Mutational analysis of an antibody Fv against a putative pterin-4-alpha-carbinolamine dehydratase

The target was the putative pterin-4-alpha-carbinolamine dehydratase of Koribacter versatilis: MSKTLTDPELQTALGSLHGWAKNGIAIERKYEFKDFLEAMKFVNKVADAAEAAGHHPDIQIVYSRVTLQLTSHDSGGVTHRDIKMAGRLNEIHP

The starting Fv, with its heavy (HC) and light (LC) chains each numbered sequentially, was: VH: QVQLVQSGAEVKKPGASVKVSCKASGYTFTYDNINWVRQAPRQGLEWMGMIIVKDNITRYAQKFKDRVTMTRDTSTSTVYMELSSLRSEDTAVYYCARFEAEELGLAITYWGQGTLVTVSS VL: DIVMTQTPLSLSVTPGQPASISCRSSESLLLDGGDSLLYWYLHKPGQPPQLLIYLASNRYSGVPDRFSGSGSGTDFTLKISRVEAEDVGVYYCMQTFKEPYTFGGGTKVEIK

Computed backbone of the complex, before any changes:
């Protein structure tokens, strides 16, 4: 079971993670794309990264809008694994 | 290129304050966690605290919390560390350093060149 | 606070010979993903500290492969397979598992 980050630890991590914010027991980033096709291209890149890392965001797609949420369900909150994945996802879409 | 450039050496008397600047360039300043670490002569490295630039939040090591203040100026991409009520044991080289919370874990990766502060009567 | 204990306090090494530095933390630095929040720095006089190893065992960009880190949890080791003149300085381990971030006391490496 991974250690969940305290609120100060999460503030530190989010301070260097462009676009991500706390939302309940998760961190979340929202994306807007030109159209549905571009949104789906991004989602497929996310899927590839998540499979490679063995850690998967919750993905919501509404037309050209995508919302990614990261949490460690078994731990009940945000862990270091979520922070690492958020950083990787920012490399895919800065 | 990522660079942290610090202000020059200072000589101070006991009881005075010193304010060291750390100017960032080569990246977006807003996503910066700047840490301050010092080293007294013939001693090890000591973490003093950090400023989370995005939220303007400071956290200080307990040893320094009553004497240290860290601030930012986003218009000049500069962070400041002010240490008050100086004592001779505050003679040290003071470093600012960039914190990364991504692929390197929670690492301090880029360091300024250091600022020598000498406190003598 | 997490106390970081380094041994030895100093090392005098014949050029080309190996060196080994130990770091022990008072609390586990291990994350469930297998990473330990442990870092190794080299501090040469007149220069800022340089990151050598991150997450206990990974070499930072540009660091020669003669440097290697190992260990997990509370016991960590930095090895230099063949010490060169440019490796002289003070080596520090550091943890970022819990604030305040703390460094080991340092290990001075010098050439015989």
């Amino acid at each position: 079971m991974s250690k969940t980050l305290t609120d100060p630890e999460l503030q530190t991590a989010l301070g260097s993670l462009h676009g991500w914010a706390k939302n309940g027991i998760a961190i979340e980033r929202k994306y807007e794309f030109k159209d549905f096709l571009e949104a789906m291209k991004f989602v497929n890149k996310v899927a590839d990264a998540a499979e490679a890392a063995g850690h998967h965001p919750d993905i919501q797609i509404v037309y050209s809008r995508v919302t990614l949420q990261l949490t460690s369900h078994d731990s009940g909150g945000v862990t270091h694994r979520d922070i690492k994945m958020a950083g990787r996802l920012n490399e895919i879409h800065p | 290129q990522v660079q942290l450039v610090q202000s020059g050496a200072e000589v101070k008397k006991p009881g005075a304050s010193v304010k060291v600047s750390c100017k960032a360039s080569g990246y977006t300043f807003t996503y910066d966690n700047i840490n301050w670490v010092r080293q007294a002569p013939r001693q090890g490295l000591e973490w003093m605290g950090m400023i989370i630039v995005k939220d303007n939040i400071t956290r200080y090591a307990q040893k320094f919390k009553d004497r240290v203040t860290m601030t930012r100026d986003t218009s000049t991409s500069t962070v400041y560390m002010e240490l008050s009520s100086l004592r001779s044991e505050d003679t040290a080289v003071y470093y600012c350093a960039r914190f990364e919370a991504e692929e390197l874990g929670l690492a301090i990766t880029y360091w300024g060149q250091g600022t020598l502060v000498t406190v003598s009567s | 606070d997490i106390v970081m204990t380094q041994t030895p306090l100093s090392l005098s090494v014949t050029p080309g010979q190996p060196a080994s530095i130990s770091c022990r933390s008072s609390e586990s630095l291990l994350l469930d993903g297998g990473d330990s929040l442990l870092y190794w720095y080299l501090h040469k006089p007149g220069q800022p500290p340089q990151l050598l190893i991150y997450l206990a065992s990974n070499r930072y960009s540009g660091v020669p492969d003669r440097f290697s880190g190992s260990g997990s949890g509370t016991d960590f080791t930095l090895k230099i397979s063949r010490v060169e003149a440019e490796d002289v300085g003070v080596y520090y381990c550091m943890q970022t598992f819990k604030e305040p971030y703390t460094f080991g006391g340092g290990t001075k490496v010098e050439i015989k």

All structures and outcomes were computed predictions, and none was measured in the laboratory.

1. Once HC Gly105Leu + LC Phe97Tyr was introduced, the Fv became a tighter predicted binder and replaced the starting design as the baseline. In CDR-H3, glycine had only grazed target His80, whereas leucine packed against target Ile83, a suitably nonpolar partner. In CDR-L3, tyrosine lost the packing and backbone hydrogen bond that phenylalanine had made with target Lys3. HC Glu102 also gained a hydrogen bond to target Asn90, while LC Asp32 loosened its hold on the target's N-terminus. Neither mutation could be credited alone.

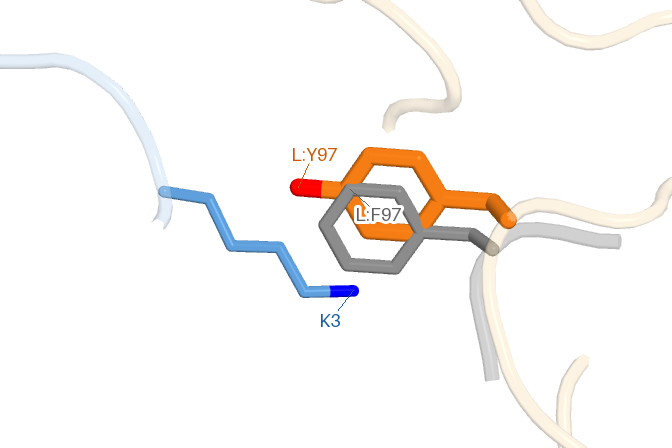
LC Phe97Tyr is shown beside target Lys3, with the old side chain gray, the new one orange and the target residue blue. Throughout, dashed lines are the polar contacts of just the one model drawn; a bond that most other predictions lack is treated as absent in the text.

2. With HC Asn33Gln + HC Arg59Gln in place, the Fv was predicted to bind far worse, and the baseline was kept. HC Asn33 in CDR-H1 had hydrogen-bonded to the backbone of target Thr12 and rested against Gly15. HC Arg59 in CDR-H2 had lain against target Pro8, bonding to its backbone and to Thr12. The variant could not be placed reliably on the target, so its contacts were unknown. Glutamine is longer than asparagine and lacks arginine's reach and charge, so either mutation might have disrupted this network.

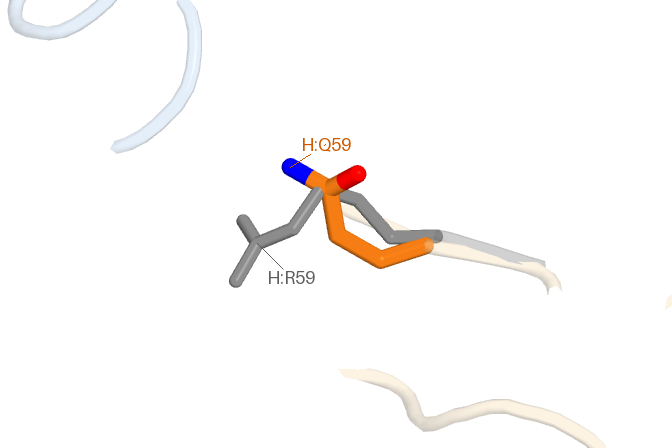
HC Arg59Gln is shown with the earlier binder superimposed on the new pose, and no target residue near enough to draw.

3. The HC Glu100Tyr + HC Leu105Gly variant was, by prediction, probably a worse binder than the baseline and was set aside. Both glutamate and tyrosine at HC position 100 in CDR-H3 only brushed target Ser16, while glycine gave up leucine's packing against target Ile83. HC Glu102 lost target Leu17 and Asn90 and approached the like-charged Glu91, although HC Glu103 gained a salt bridge to target Arg88. This rearrangement of the loop might have been costly, but could have arisen from either mutation.

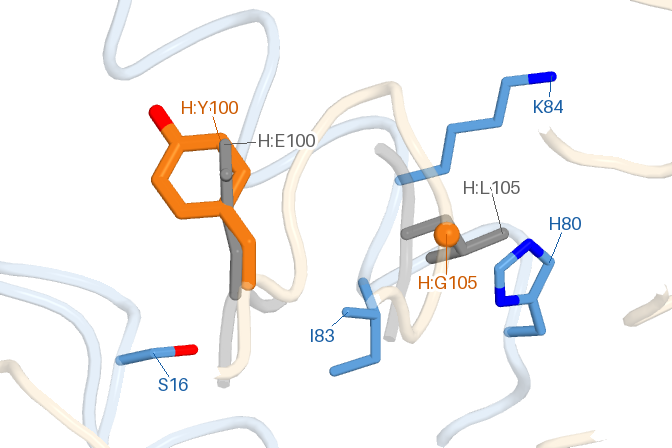
HC Glu100Tyr + HC Leu105Gly is shown with target Ser16, His80, Ile83 and Lys84.

4. For HC Ala101Met + HC Glu102Ser, the computed change in binding was negligible, and the baseline stood. In CDR-H3, alanine had contacted target Ala13 and made a backbone hydrogen bond to Ser16; methionine instead spread across Thr12, Ala13, Leu17 and Ile83. Serine gave up glutamate's packing against target Leu17 and Gly87 and its bond to Asn90, while HC Phe99 lost target Thr12. The gains and losses may have cancelled.

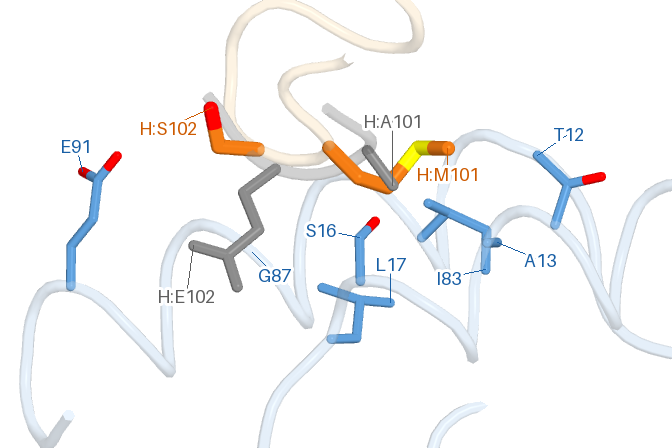
HC Ala101Met + HC Glu102Ser is shown among target Thr12, Ala13, Ser16, Leu17, Ile83, Gly87 and Glu91.

5. Introducing HC Asn33Leu + LC Asp32Gln probably loosened predicted binding, and neither mutation was retained. Leucine lay against target Thr12, Gly15 and Ser16, but its side chain could not reproduce asparagine's hydrogen bond to the Thr12 backbone. HC Phe99 and HC Ala101 also lost contacts. In CDR-L1, glutamine preserved aspartate's packing and hydrogen bond with target Ser2, which made the HC mutation the likelier, though unproven, cause.

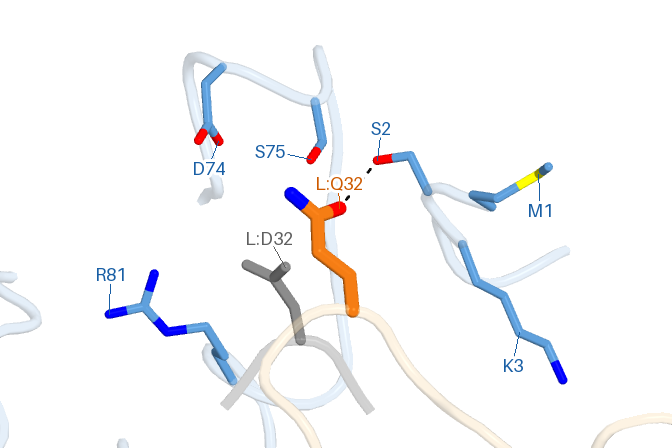
LC Asp32Gln is shown with target Met1, Ser2, Lys3, Asp74, Ser75 and Arg81.

6. The LC Gly33Asp variant gained predicted affinity and became the baseline. Glycine at this CDR-L1 position had made no lasting contact, whereas aspartate lay against target Arg81 and formed a salt bridge with Lys84. As the only mutation, it could be credited with the gain, most plausibly because its carboxylate complemented this basic stretch of helix.

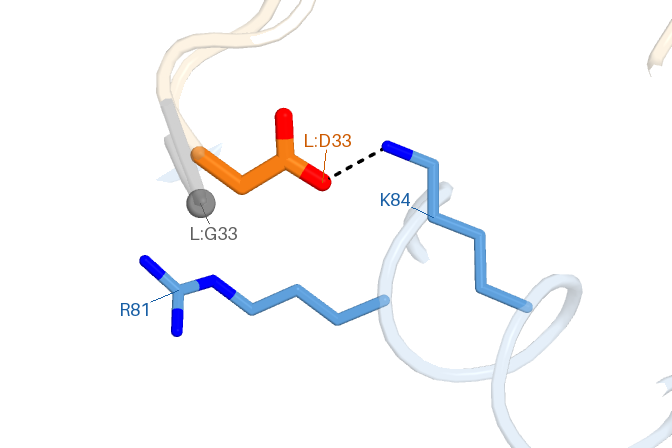
LC Gly33Asp is shown with target Arg81 and Lys84.

7. Once HC Ile57Asn + LC Leu37Ser was introduced, the Fv became a weaker predicted binder, so the baseline was unchanged. In CDR-H2, asparagine kept isoleucine's contact with target Gln11 and added a hydrogen bond to it. In CDR-L1, serine lost leucine's slight contact with target His80. HC Tyr31 and HC Lys54 gained hydrogen bonds, while HC Phe99 lost target Thr12. The contacts did not clearly explain the decline, although exposed hydrogen bonds often add little because water competes for them.

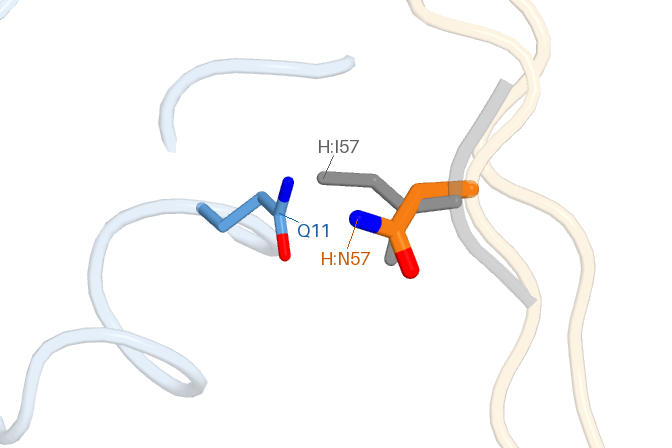
HC Ile57Asn is shown beside target Gln11.

8. With HC Tyr31Phe + HC Thr58Ile in place, the Fv was expected to bind about as well as the baseline, and the pair was not adopted. In CDR-H1, tyrosine had covered target Ser16, Leu17 and His18 and bonded to the Gly19 backbone; phenylalanine kept only His18. HC position 58 in CDR-H2 made no persistent contact with either side chain. The tyrosine hydroxyl appeared dispensable, although new contacts from HC Leu105 and LC Asp32 could have masked a cost.

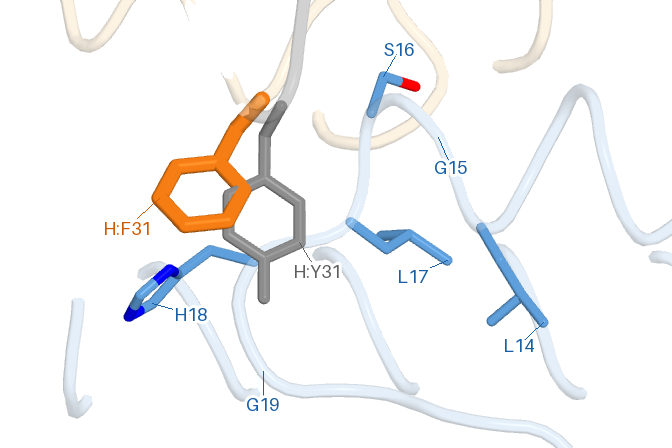
HC Tyr31Phe is shown along the target segment from Leu14 to Gly19.

9. The HC Glu100Tyr + HC Leu104Trp variant was modelled as a worse binder than the baseline and was discarded. HC position 100 again only skimmed target Ser16. Further along CDR-H3, tryptophan reached target Lys84 and Arg88, where leucine had made no stable contact, but HC Lys54 lost its hydrogen bond to the backbone of target Leu14. HC Glu100Tyr had also accompanied the probable decline in trial 3, making it a suspect, though its own contacts offered no explanation.

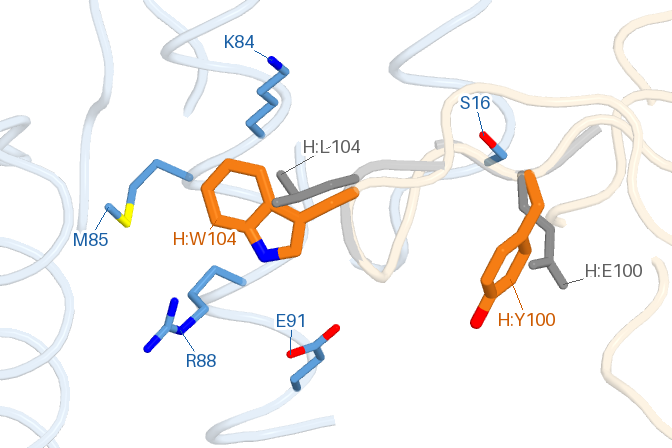
HC Glu100Tyr + HC Leu104Trp is shown with target Ser16, Lys84, Met85, Arg88 and Glu91.

10. For HC Glu102Ser + LC Tyr97Leu, the computed change in binding was an increase, and both mutations entered the baseline. Glutamate had contacted target Leu17 and Gly87 and bonded to Asn90, whereas serine merely grazed Ile83, Lys84 and Gly87. Tyrosine had brushed target Lys3 and Glu9, and leucine brushed only Glu9. LC Asp33 also lost its salt bridge, so the contacts did not account for the gain. Removing an acid near target Glu91 might have helped, but the same serine had brought no net benefit alongside HC Ala101Met.

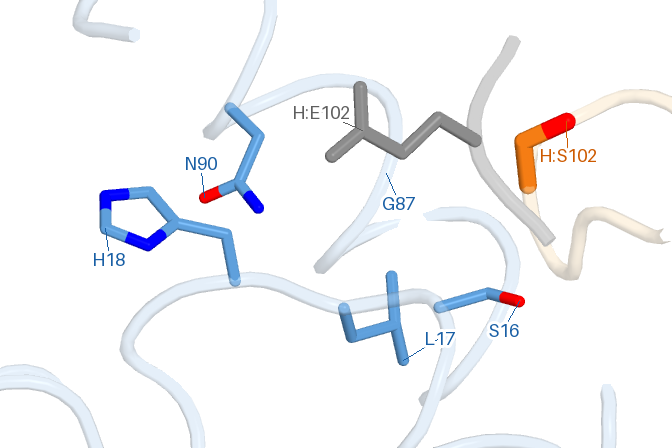
HC Glu102Ser is shown with target Ser16, Leu17, His18, Gly87 and Asn90.

11. Introducing LC Leu97Arg left predicted binding about steady, and leucine was retained. Arginine lost the faint contact with target Glu9 and formed no salt bridge despite their opposite charges. Elsewhere, LC Asp33 regained target Lys84 and HC Ser102 bonded to target Glu91, while HC Ile57 and HC Arg59 lost contacts with target Gln11. Tolerance of so different a side chain suggested that this position lay at the margin of the interface.

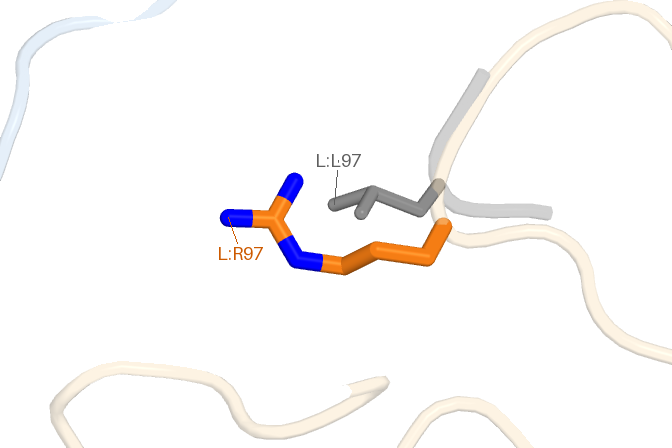
LC Leu97Arg is shown with no target residue close enough to draw.

12. The HC Asp32Tyr variant gained predicted affinity and was carried forward. Aspartate in CDR-H1 had hydrogen-bonded to target Ser16, whereas tyrosine only lightly touched Gly15 and Ser16. However, target Ser16 acquired a backbone hydrogen bond with HC Asn33 and packing from HC Ala101, and HC Glu103 no longer sat close to target Glu91. The benefit therefore seemed indirect, perhaps reflecting better seating of the neighbouring loops.

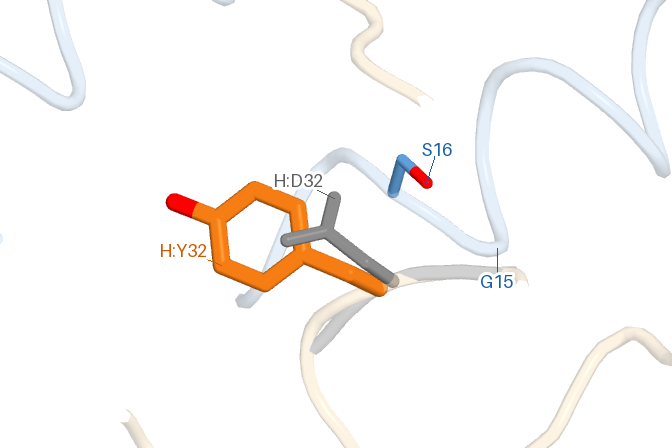
HC Asp32Tyr is shown beside target Gly15 and Ser16.

13. Once HC Met50Tyr was introduced, the Fv became a weaker predicted binder, and methionine was kept. Tyrosine preserved this CDR-H2 position's packing against target Thr12 and added a hydrogen bond to it. Yet HC Ile57 lost target Gln11, and HC Arg59 lost both its packing and its hydrogen bond at target Pro8. The rigid ring probably displaced neighbours that the flexible methionine had accommodated.

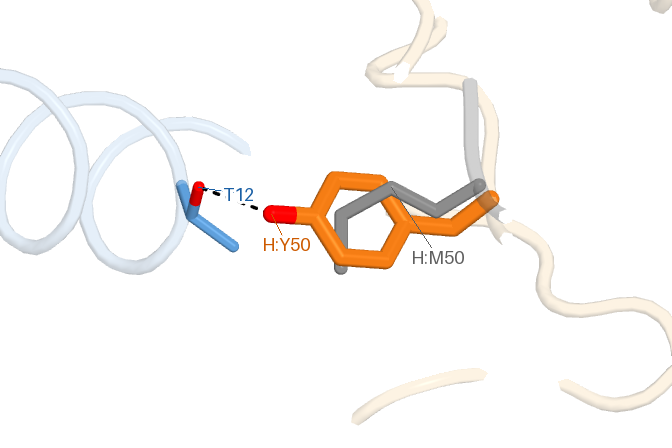
HC Met50Tyr is shown beside target Thr12.

14. With HC Tyr31Phe + HC Leu105Gly in place, the Fv was predicted to bind slightly better and became the baseline. Phenylalanine stayed against target His18 without tyrosine's hydrogen bond. Glycine surrendered leucine's contacts with target His80, Ile83 and Lys84, but HC Leu106 took up His80 and LC Asp33 recovered its salt bridge to Lys84. This compensation suggested that leucine at HC position 105 was not essential, and that its value depended on the surrounding sequence. The small gain could not be assigned to either mutation.

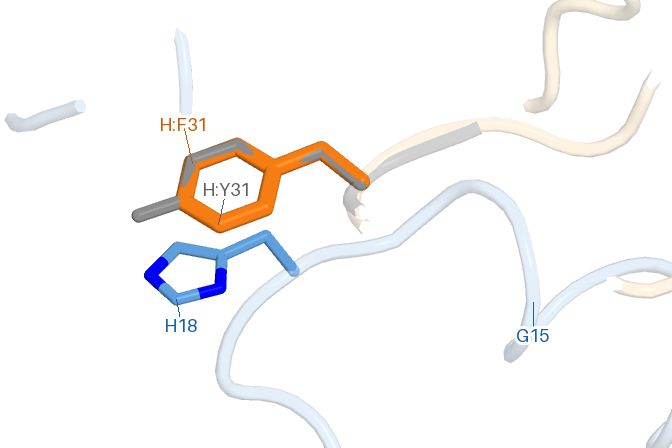
HC Tyr31Phe is shown with target Gly15 and His18.

The best design was that of trial 14, which had a confidently modelled interface and was predicted to bind far better than the starting Fv. It differed from the start by HC Tyr31Phe + HC Asp32Tyr + HC Glu102Ser + LC Gly33Asp + LC Phe97Leu, and its sequence was: VH: QVQLVQSGAEVKKPGASVKVSCKASGYTFTFYNINWVRQAPRQGLEWMGMIIVKDNITRYAQKFKDRVTMTRDTSTSTVYMELSSLRSEDTAVYYCARFEASELGLAITYWGQGTLVTVSS VL: DIVMTQTPLSLSVTPGQPASISCRSSESLLLDDGDSLLYWYLHKPGQPPQLLIYLASNRYSGVPDRFSGSGSGTDFTLKISRVEAEDVGVYYCMQTLKEPYTFGGGTKVEIK

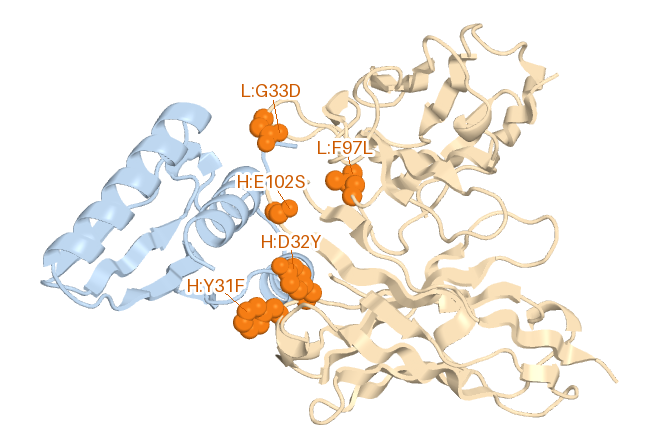
The final complex is shown with the target pale blue, the binder pale orange and the side chains that differ from the start as orange spheres.

Overall, the predictions favored a binder that engaged two target helices with different chemistry. Along target Pro8 to Ser16, they favored precisely placed hydrogen-bond donors, HC Asn33 and HC Arg59, with HC Lys54 also bonding to the backbone. Nonpolar packing from HC Met50, HC Ile52, HC Ile57, HC Phe99 and HC Ala101 surrounded these bonds, and an aromatic ring at HC position 31 met target His18 in the adjoining loop. At target Arg81 and Lys84, they favored acidic partners, supplied by LC Asp33 and LC Asp35, while LC Leu31 and HC Leu106 covered target His80. Tyrosine was preferred to aspartate at HC position 32, and small residues were accepted at HC positions 102 and 105. The predictions disfavored a bulky tyrosine at HC position 50. On the less direct evidence of paired mutations, they also argued against replacing HC Asn33 or HC Arg59, placing large aromatics at HC positions 100 and 104, and making HC Ile57 and LC Leu37 polar. An added contact was a poor guide to predicted affinity when established contacts were lost with it.